Substitutions in a minibinder against an Arenimonas SleB domain protein

The binder covers a surface of helices, loops and a short strand on the cell wall hydrolase SleB domain-containing protein from Arenimonas, where nonpolar side chains lie among charged ones. It is an 89-residue minibinder that meets this surface with four strands and their loops. All structures and binding outcomes here come from computation rather than measurement.

Target sequence: MIDLPPAEVRCLEAAIHHEAKGESLAGKLMVGNVVLNRAAAPQYPKSVCAVVKQRKQFSWYKGNDAVLDAPVSRETKVAARKAMAAKRDNVLFFHATYVAPKWSQRLKPRFTIGNHIFYALNH

Starting binder: MSIEEKYVLEVEVHEDLLEVFLWDREDDDRLLGLVVFRYNPEKDKFEKIFLRVFDDEYYPEYARVLEKLARYLPLDEIIEEVKEWRERQ

Predicted complex (target, then binder):
């Protein structure tokens, strides 16, 4: 399990909350997995909070850190812990099933769970 | 070494989903993979809709263990729990 400072865990939880609130535990976990994979990947900032705060990456973050401290459900906390317990991989992107971003048209979907389609590099 | 000596299953039932998580028995901070089933009311059984292993090197082993061990779950009792949830919807 990756061992994160409490502030980093809260950023992970906030990302899951805002991106996957209505998803199953597995769906929440996989969103958390993407955030953690980004924080571990060389093309992204080195911390979870920096990944979450990246300009134009997450529409719900507009520069106000108060959204990162909002209460989250027990299920979101459990999903964050499970994501932290998983080995890092190269799943770096997702989008909602009901949208079709242009960047996704050049990639092969890796898998779908709930309302999200996930993508990896070099697969 | 037997499967039960190496692995622990964690089971979550949510609505019509059965979510099964595979953990390393000797390292309870290491999640190895998961499988998700959805209840199919027409066939009266669970069908696999998602499988993920978090280490591609061990993909065949962990995937096989997840699918094998999930068959020993008390599926009839879990199906009744899902049917009760469906009746409340």
């Amino acid at each position: 399990m990756i061992d994160l400072p409490p502030a980093e865990v809260r950023c992970l939880e906030a990302a899951i909350h805002h991106e996957a609130k209505g998803e199953s535990l597995a769906g929440k976990l996989m969103v958390g997995n993407v955030v953690l994979n980004r924080a571990a990947a060389p093309q992204y900032p080195k911390s979870v909070c920096a990944v979450v705060k990246q300009r134009k990456q997450f529409s719900w973050y507009k520069g106000n850190d108060a959204v990162l401290d909002a209460p989250v459900s027990r299920e979101t906390k459990v999903a964050a812990r499970k994501a932290m317990a998983a080995k890092r991989d190269n799943v770096l992107f997702f989008h909602a099933t009901y949208v079709a971003p242009k960047w996704s048209q050049r990639l092969k979907p890796r898998f779908t769970i709930g309302n999200h389609i996930f993508y990896a590099l070099n697969h | 070494m037997s499967i039960e000596e190496k692995y622990v299953l964690e089971v979550e039932v949510h609505e019509d989903l059965l979510e099964v998580f595979l953990w390393d028995r000797e390292d309870d901070d290491r999640l190895l993979g998961l499988v998700v089933f959805r209840y199919n009311p027409e066939k009266d059984k669970f069908e696999k809709i998602f499988l993920r292993v978090f280490d591609d090197e061990y993909y065949p082993e962990y995937a096989r263990v997840l699918e094998k061990l999930a068959r020993y779950l008390p599926l009839d009792e879990i199906i009744e729990e899902v049917k009760e949830w469906r009746e409340r919807q």

Each mutant is made from, and compared with, the best design so far, called the parent sequence. Residues belong to the binder unless labelled as the target's.

Mutant 1, E19V with R52V, is expected to weaken the complex greatly. In the parent, Glu19 hydrogen-bonds to target Ser24 and the backbone of target Ala26, while Arg52 pairs with target Asp89 and lies against target Met30 and Phe111. Valine cannot make these polar interactions, but the mutant has no reliable modelled placement, and neither substitution can be singled out.

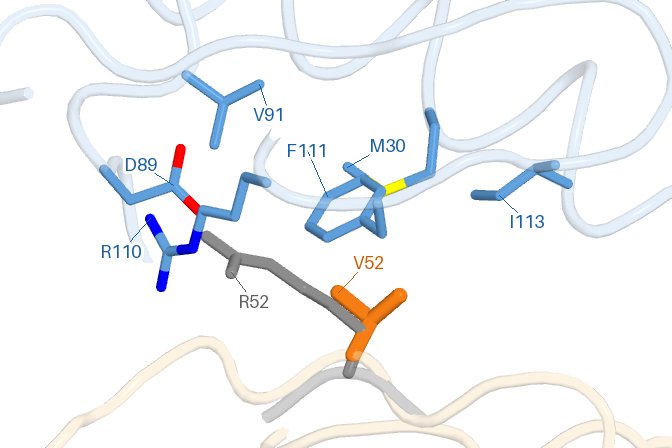
R52V beside target Met30, Asp89, Arg110 and Phe111, with the old side chain gray, the new one orange and target residues blue. Here and below, any dashes link polar atoms that lie close in one sampled model; the text goes by what most predictions agree on, which may be fewer bonds.

For mutant 2, our model estimates that E12D with V53A boosts binding. Asp12 rests against target Leu25 as the longer glutamate does, position 53 makes no steady contact in either form, and Glu19 loses its packing against that leucine. These contacts do not explain the gain. Both substitutions are carried forward.

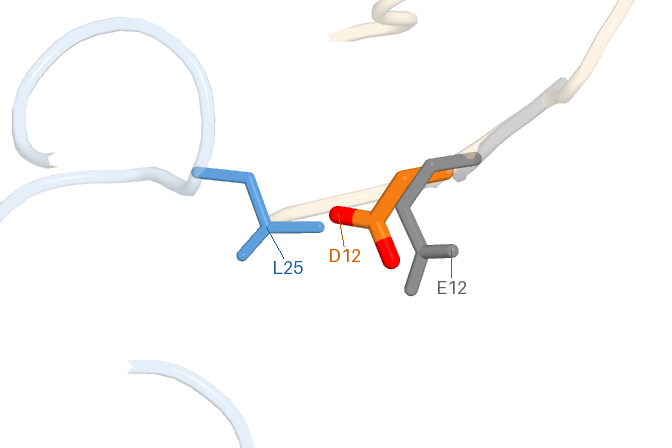
E12D beside target Leu25.

Relative to the new parent sequence, F50A with Y62E (mutant 3) is predicted to disfavor complex formation. Phe50 covers target Phe111 and Ile113, whereas alanine reaches only the isoleucine. Leu31 also loses target Leu29, and Asp55 loses target Lys87. Reduced nonpolar burial may contribute, although Y62E, in a helix without steady target contact at that position, could affect the fold.

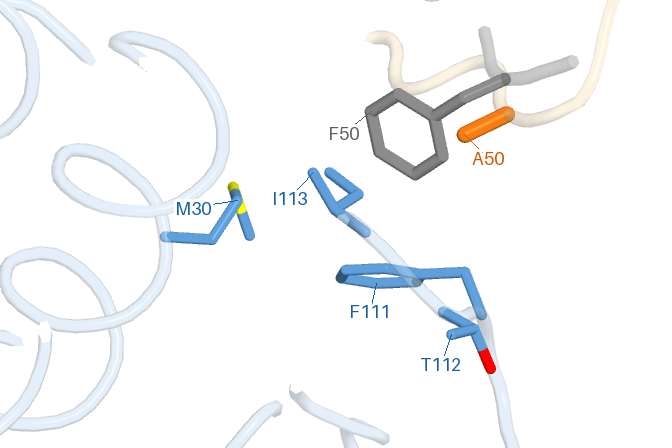
F50A beside target Met30, Phe111 and Ile113.

Predicted binding by mutant 4, carrying D12V, L17K and D55E, trails that of the parent. Val12 only grazes target Leu25, and Lys17 loses a marginal contact with target Ser24. Glu55 still touches target Lys87 but lacks aspartate's salt bridge, suggesting that the extra methylene misplaces the charge.

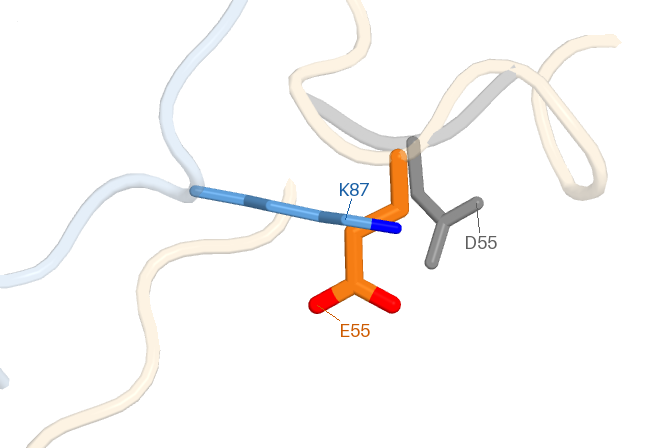
D55E beside target Lys87.

Mutant 5, E19S with D55E, is likely to bind less avidly than the parent in the model. Glu19 accepts hydrogen bonds from target Ser24 and the backbone of target Leu25 and Ala26, at the start of a helix where exposed amides suit a carboxylate. Serine appears too short to do this. The salt bridge to target Lys87 again disappears, and new contacts from His14 to target Gly22 and Glu23 apparently do not compensate.

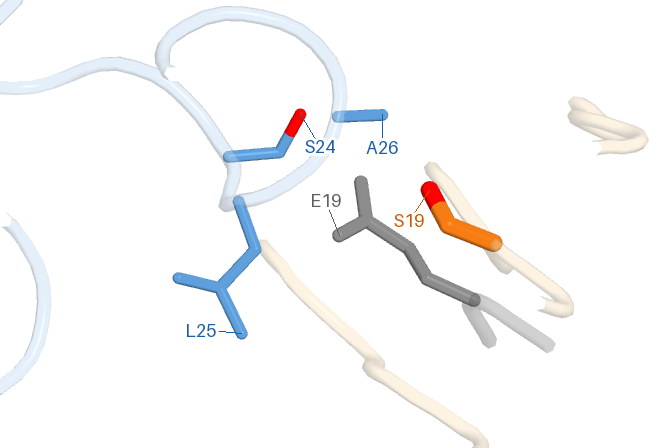
E19S beside target Ser24, Leu25 and Ala26.

Mutant 6, D29K with L34F, is expected to leave the strength of the complex about unchanged. Phe34 keeps leucine's contacts with target Ala26 and Leu29 and extends to target Met30 and Ile113. Lys29 retains the backbone hydrogen bond to target Met1 but forfeits the salt bridge to target Arg81. Gain and loss may cancel, and the parent is retained.

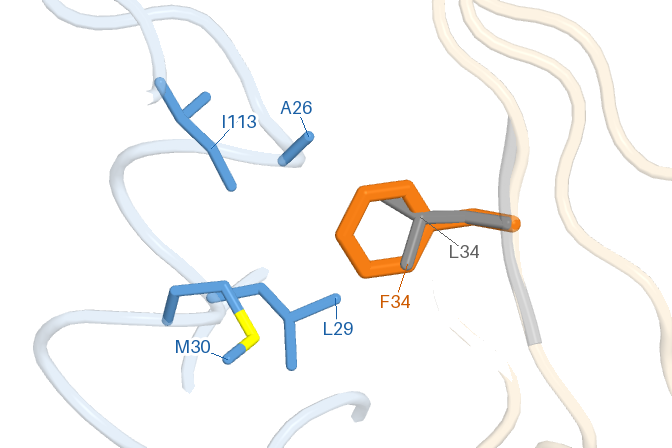
L34F beside target Ala26, Leu29, Met30 and Ile113.

Our model estimates that D12E, D28M and R52E together (mutant 7) diminish binding. Glu12 still meets target Leu25, while Met28 gives up a faint contact with target Arg81. Glu52 pairs with target Arg110 and sits near the like charge of target Asp89, reversing arginine's arrangement, and no longer touches target Met30. Leu34 also loses target Leu29. Thinner packing or the reversal of E12D could be responsible.

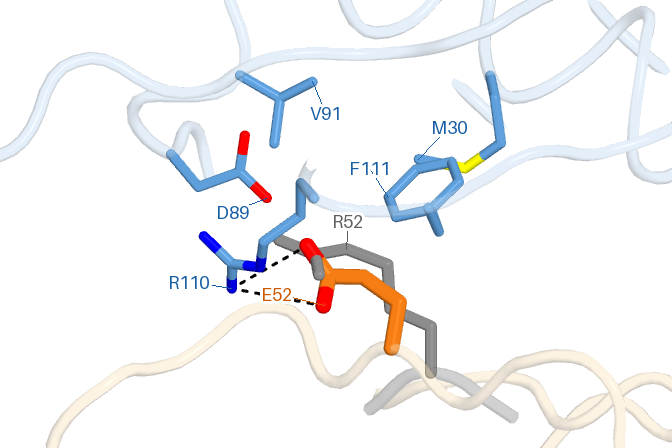
R52E beside target Met30, Asp89, Arg110 and Phe111.

Relative to the parent, E10T with L31I (mutant 8) is predicted to disfavor complex formation strongly. No dependable bound arrangement emerges. In the parent, Glu10 pairs with target Lys82, and Leu31 nestles among target Leu29, Lys82 and Ala85, forming a backbone hydrogen bond with the alanine. Removing the charge, branching the side chain nearer the backbone, or both may disrupt this patch.

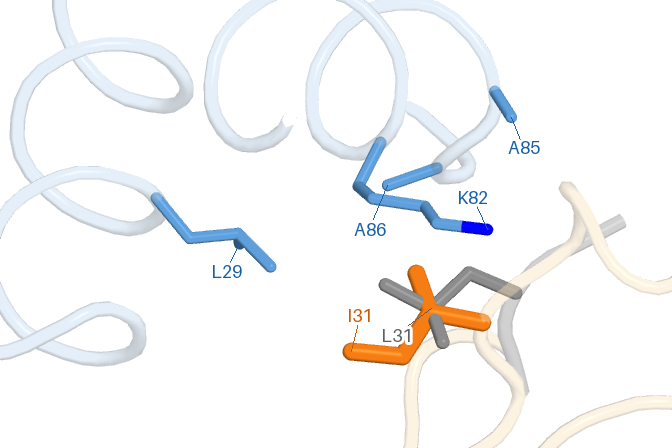
L31I beside target Leu29, Lys82, Ala85 and Ala86.

Computed binding by mutant 9, carrying L34F, F50A and R52E, surpasses that of the parent. Phe34 again adds target Met30 and Ile113, Ala50 keeps contact with target Phe111 and Ile113, and Glu52 pairs with target Arg110. His14 gains target Gly22 and Glu23, and Phe21 gains target Ala26. Each substitution has appeared in a mutant that did not improve, so context seems to matter: the ring at 34 may replace packing surrendered at 50 and 52, this time with Asp29 intact. All three are carried forward.

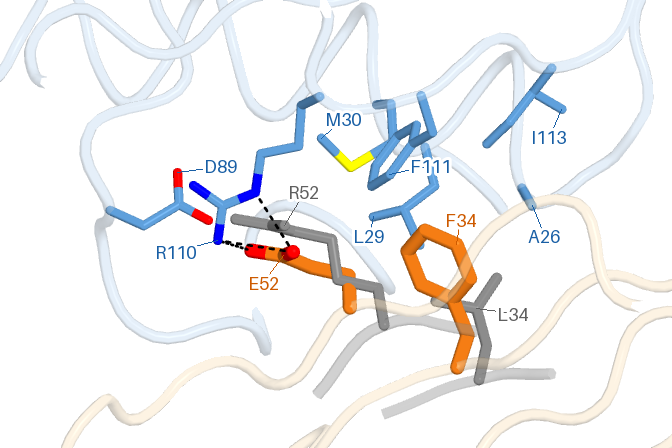
R52E and L34F among target Leu29, Met30, Asp89, Arg110, Phe111 and Ile113.

Mutant 10, with V36I, L51V and F54E, is predicted to bind far less avidly than this new parent. Ile36 sits closer against target Ala26 and Ile113, and Val51 loses a slight contact with target Phe111. Glu54 keeps target Lys87 but loses the ring's contacts with target Met30 and Ala86, while Leu31 and Ala50 also shed contacts. Placing a charge on a nonpolar patch is a plausible cause.

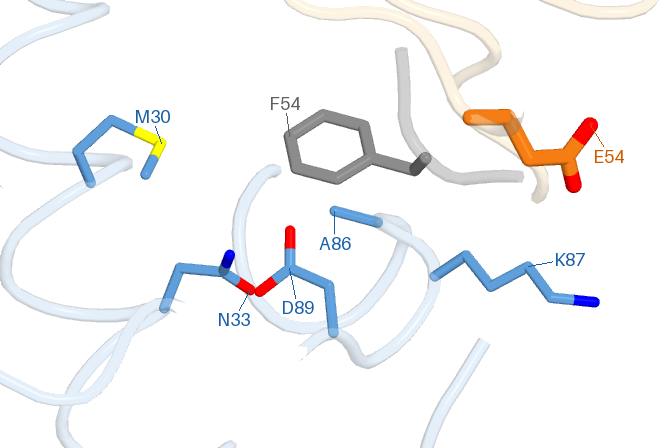
F54E beside target Met30, Ala86 and Lys87.

Mutant 11, combining E10I, A50S and F54S, is expected to weaken the complex severely. The model cannot place it with confidence. Isoleucine cannot form the salt bridge to target Lys82, and small polar serines replace side chains that cover target Phe111 and Ile113 (Ala50) and target Met30, Ala86 and Lys87 (Phe54). Any of these changes could contribute.

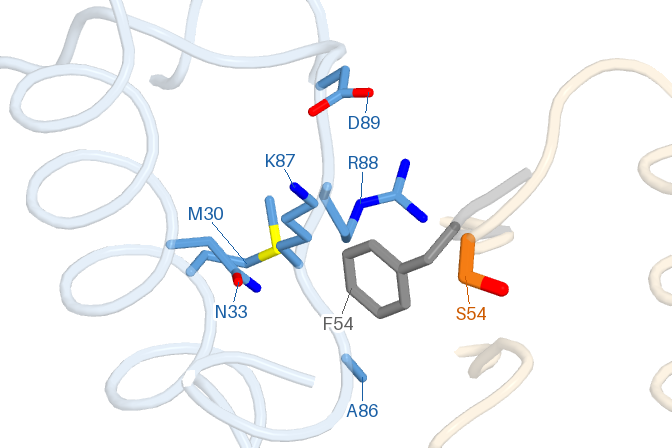
F54S beside target Met30, Asn33, Ala86 and Lys87.

Our model estimates that D29N with E52R (mutant 12) diminishes binding. Asn29 holds target Arg81 by a hydrogen bond instead of a salt bridge, and Arg52 switches partners from target Arg110 to target Asp89. Ala50 loses target Phe111 and Ile113, and Phe54 loses target Lys87. Glu52 may therefore help seat this edge of the binder, though its effect is not separated from that of Asp29.

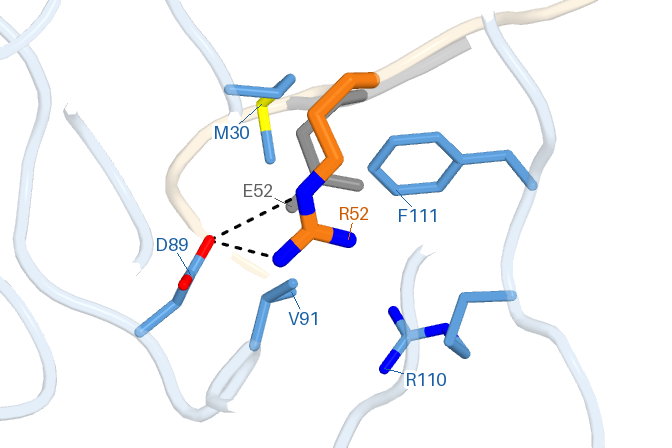
E52R beside target Asp89, Arg110 and Phe111.

Relative to the parent, E15I, F34L and I49T together (mutant 13) are predicted to disfavor complex formation sharply, leaving the binding mode uncertain. In the parent, Glu15 has no steady target contact and Ile49 only brushes target Phe111 and Thr112. Leucine serves at 34 in earlier parents, but may be too small once Phe50 and Arg52 are gone. Effects of the other two substitutions on the fold remain possible.

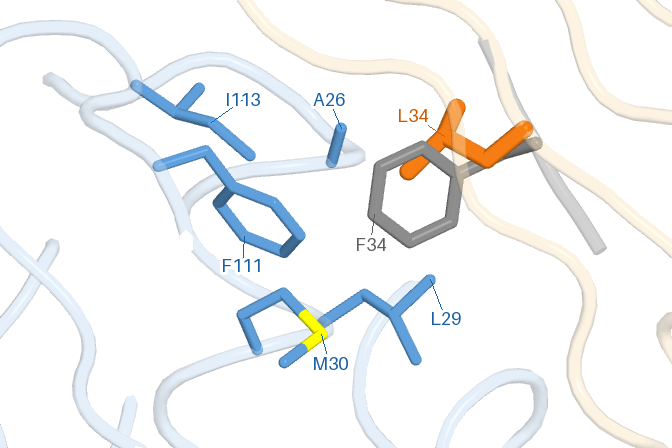
F34L, overlaid on the parent's pose, beside target Ala26, Leu29, Met30 and Ile113.

Modelled binding by mutant 14, L17K with L31V, falls far behind that of the parent. Position 17 remains peripheral, skimming target Ser24 but no longer target Ile113. Val31 preserves the backbone hydrogen bond and touches target Ala85 and Ala86, yet loses target Leu29 and Lys82. Together with mutant 8, this suggests that leucine's reach and shape matter, although neither mutant changes it alone.

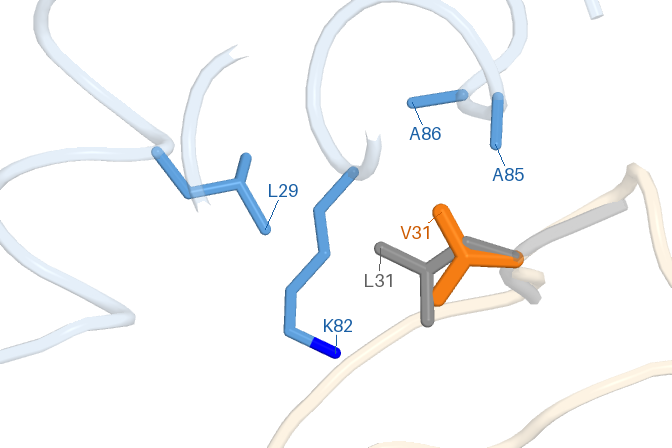
L31V beside target Leu29, Lys82, Ala85 and Ala86.

Mutant 15, E19Y with F34I, is expected to bind much less avidly than the parent, and yields no trustworthy complex. Tyrosine lacks the carboxylate that caps the target helix at Leu25 and Ala26, and isoleucine probably cannot span the patch covered by Phe34. Their separate costs are unknown.

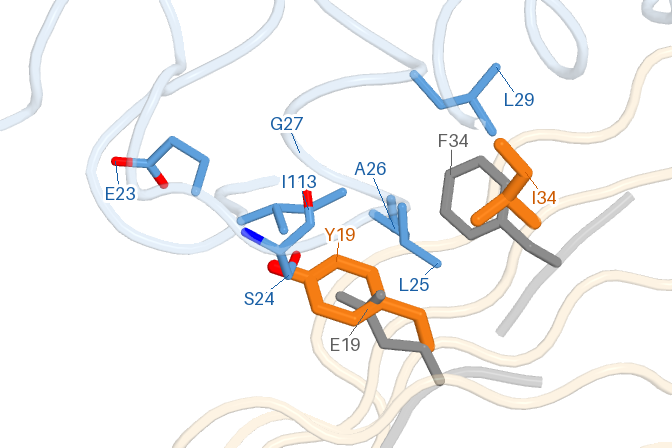
E19Y and F34I, overlaid on the parent's pose, beside target Ser24, Leu25, Ala26, Leu29 and Ile113.

Mutant 16, with R30Y, V36I and I49Q, is expected to weaken the complex. Tyr30 makes only glancing contact with target Met1 and Ala85, and Gln49 loses a light touch on target Phe111. Ile36 again presses against target Ala26 and Ile113, but Phe34 loses the former and Ala50 the latter, so the added bulk may simply displace its neighbors.

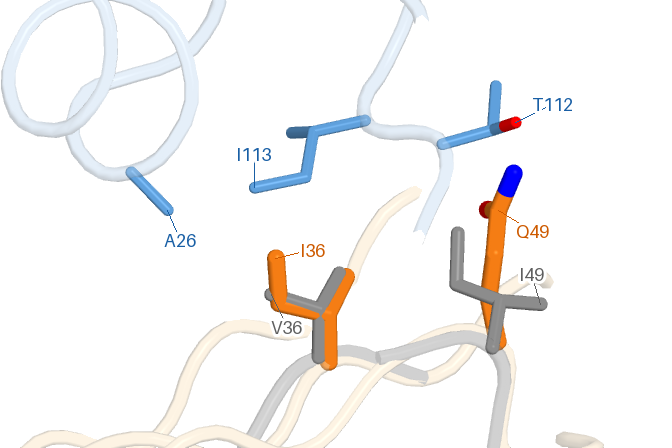
V36I and I49Q beside target Ala26, Thr112 and Ile113.

The best design overall is mutant 9, which differs from the start by E12D, L34F, F50A, R52E and V53A. Its predicted binding is far better than that of the starting binder, and its interface is modelled with confidence.

Final binder: MSIEEKYVLEVDVHEDLLEVFLWDREDDDRLLGFVVFRYNPEKDKFEKIALEAFDDEYYPEYARVLEKLARYLPLDEIIEEVKEWRERQ

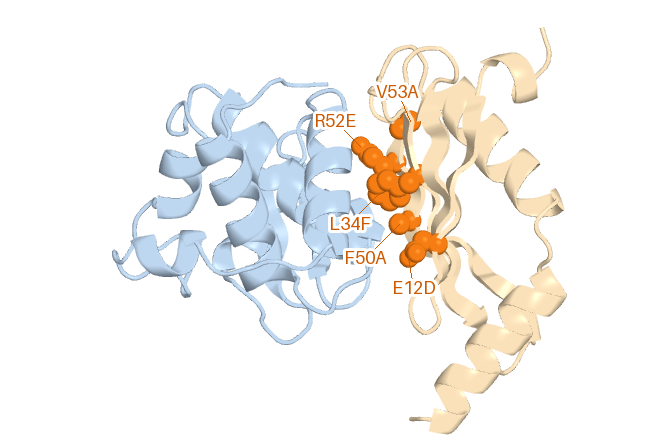
The final complex, with the target pale blue, the binder pale orange and side chains that differ from the start as orange spheres.

For this target, the predictions favor a nonpolar center: leucine at 31 against target Leu29, Lys82 and Ala85, phenylalanine at 34 spanning target Ala26, Leu29, Met30 and Ile113, and phenylalanine at 54 over target Met30 and Ala86. Phe21 and Trp23 add aromatic packing against target Lys82, though neither is varied here. Alanine at 50 and glutamate at 52 are favored in combination with Phe34.

Around this center, the predictions favor acidic side chains of suitable length: Glu19 at the start of the target helix, and Glu10, Asp29, Glu52 and Asp55 opposite target Lys82, Arg81, Arg110 and Lys87, respectively. They disfavor removing these charges, lengthening Asp55, placing β-branched residues at 31 or 34, and making position 54 polar. Because every mutant carries several substitutions, each single-position preference remains an inference.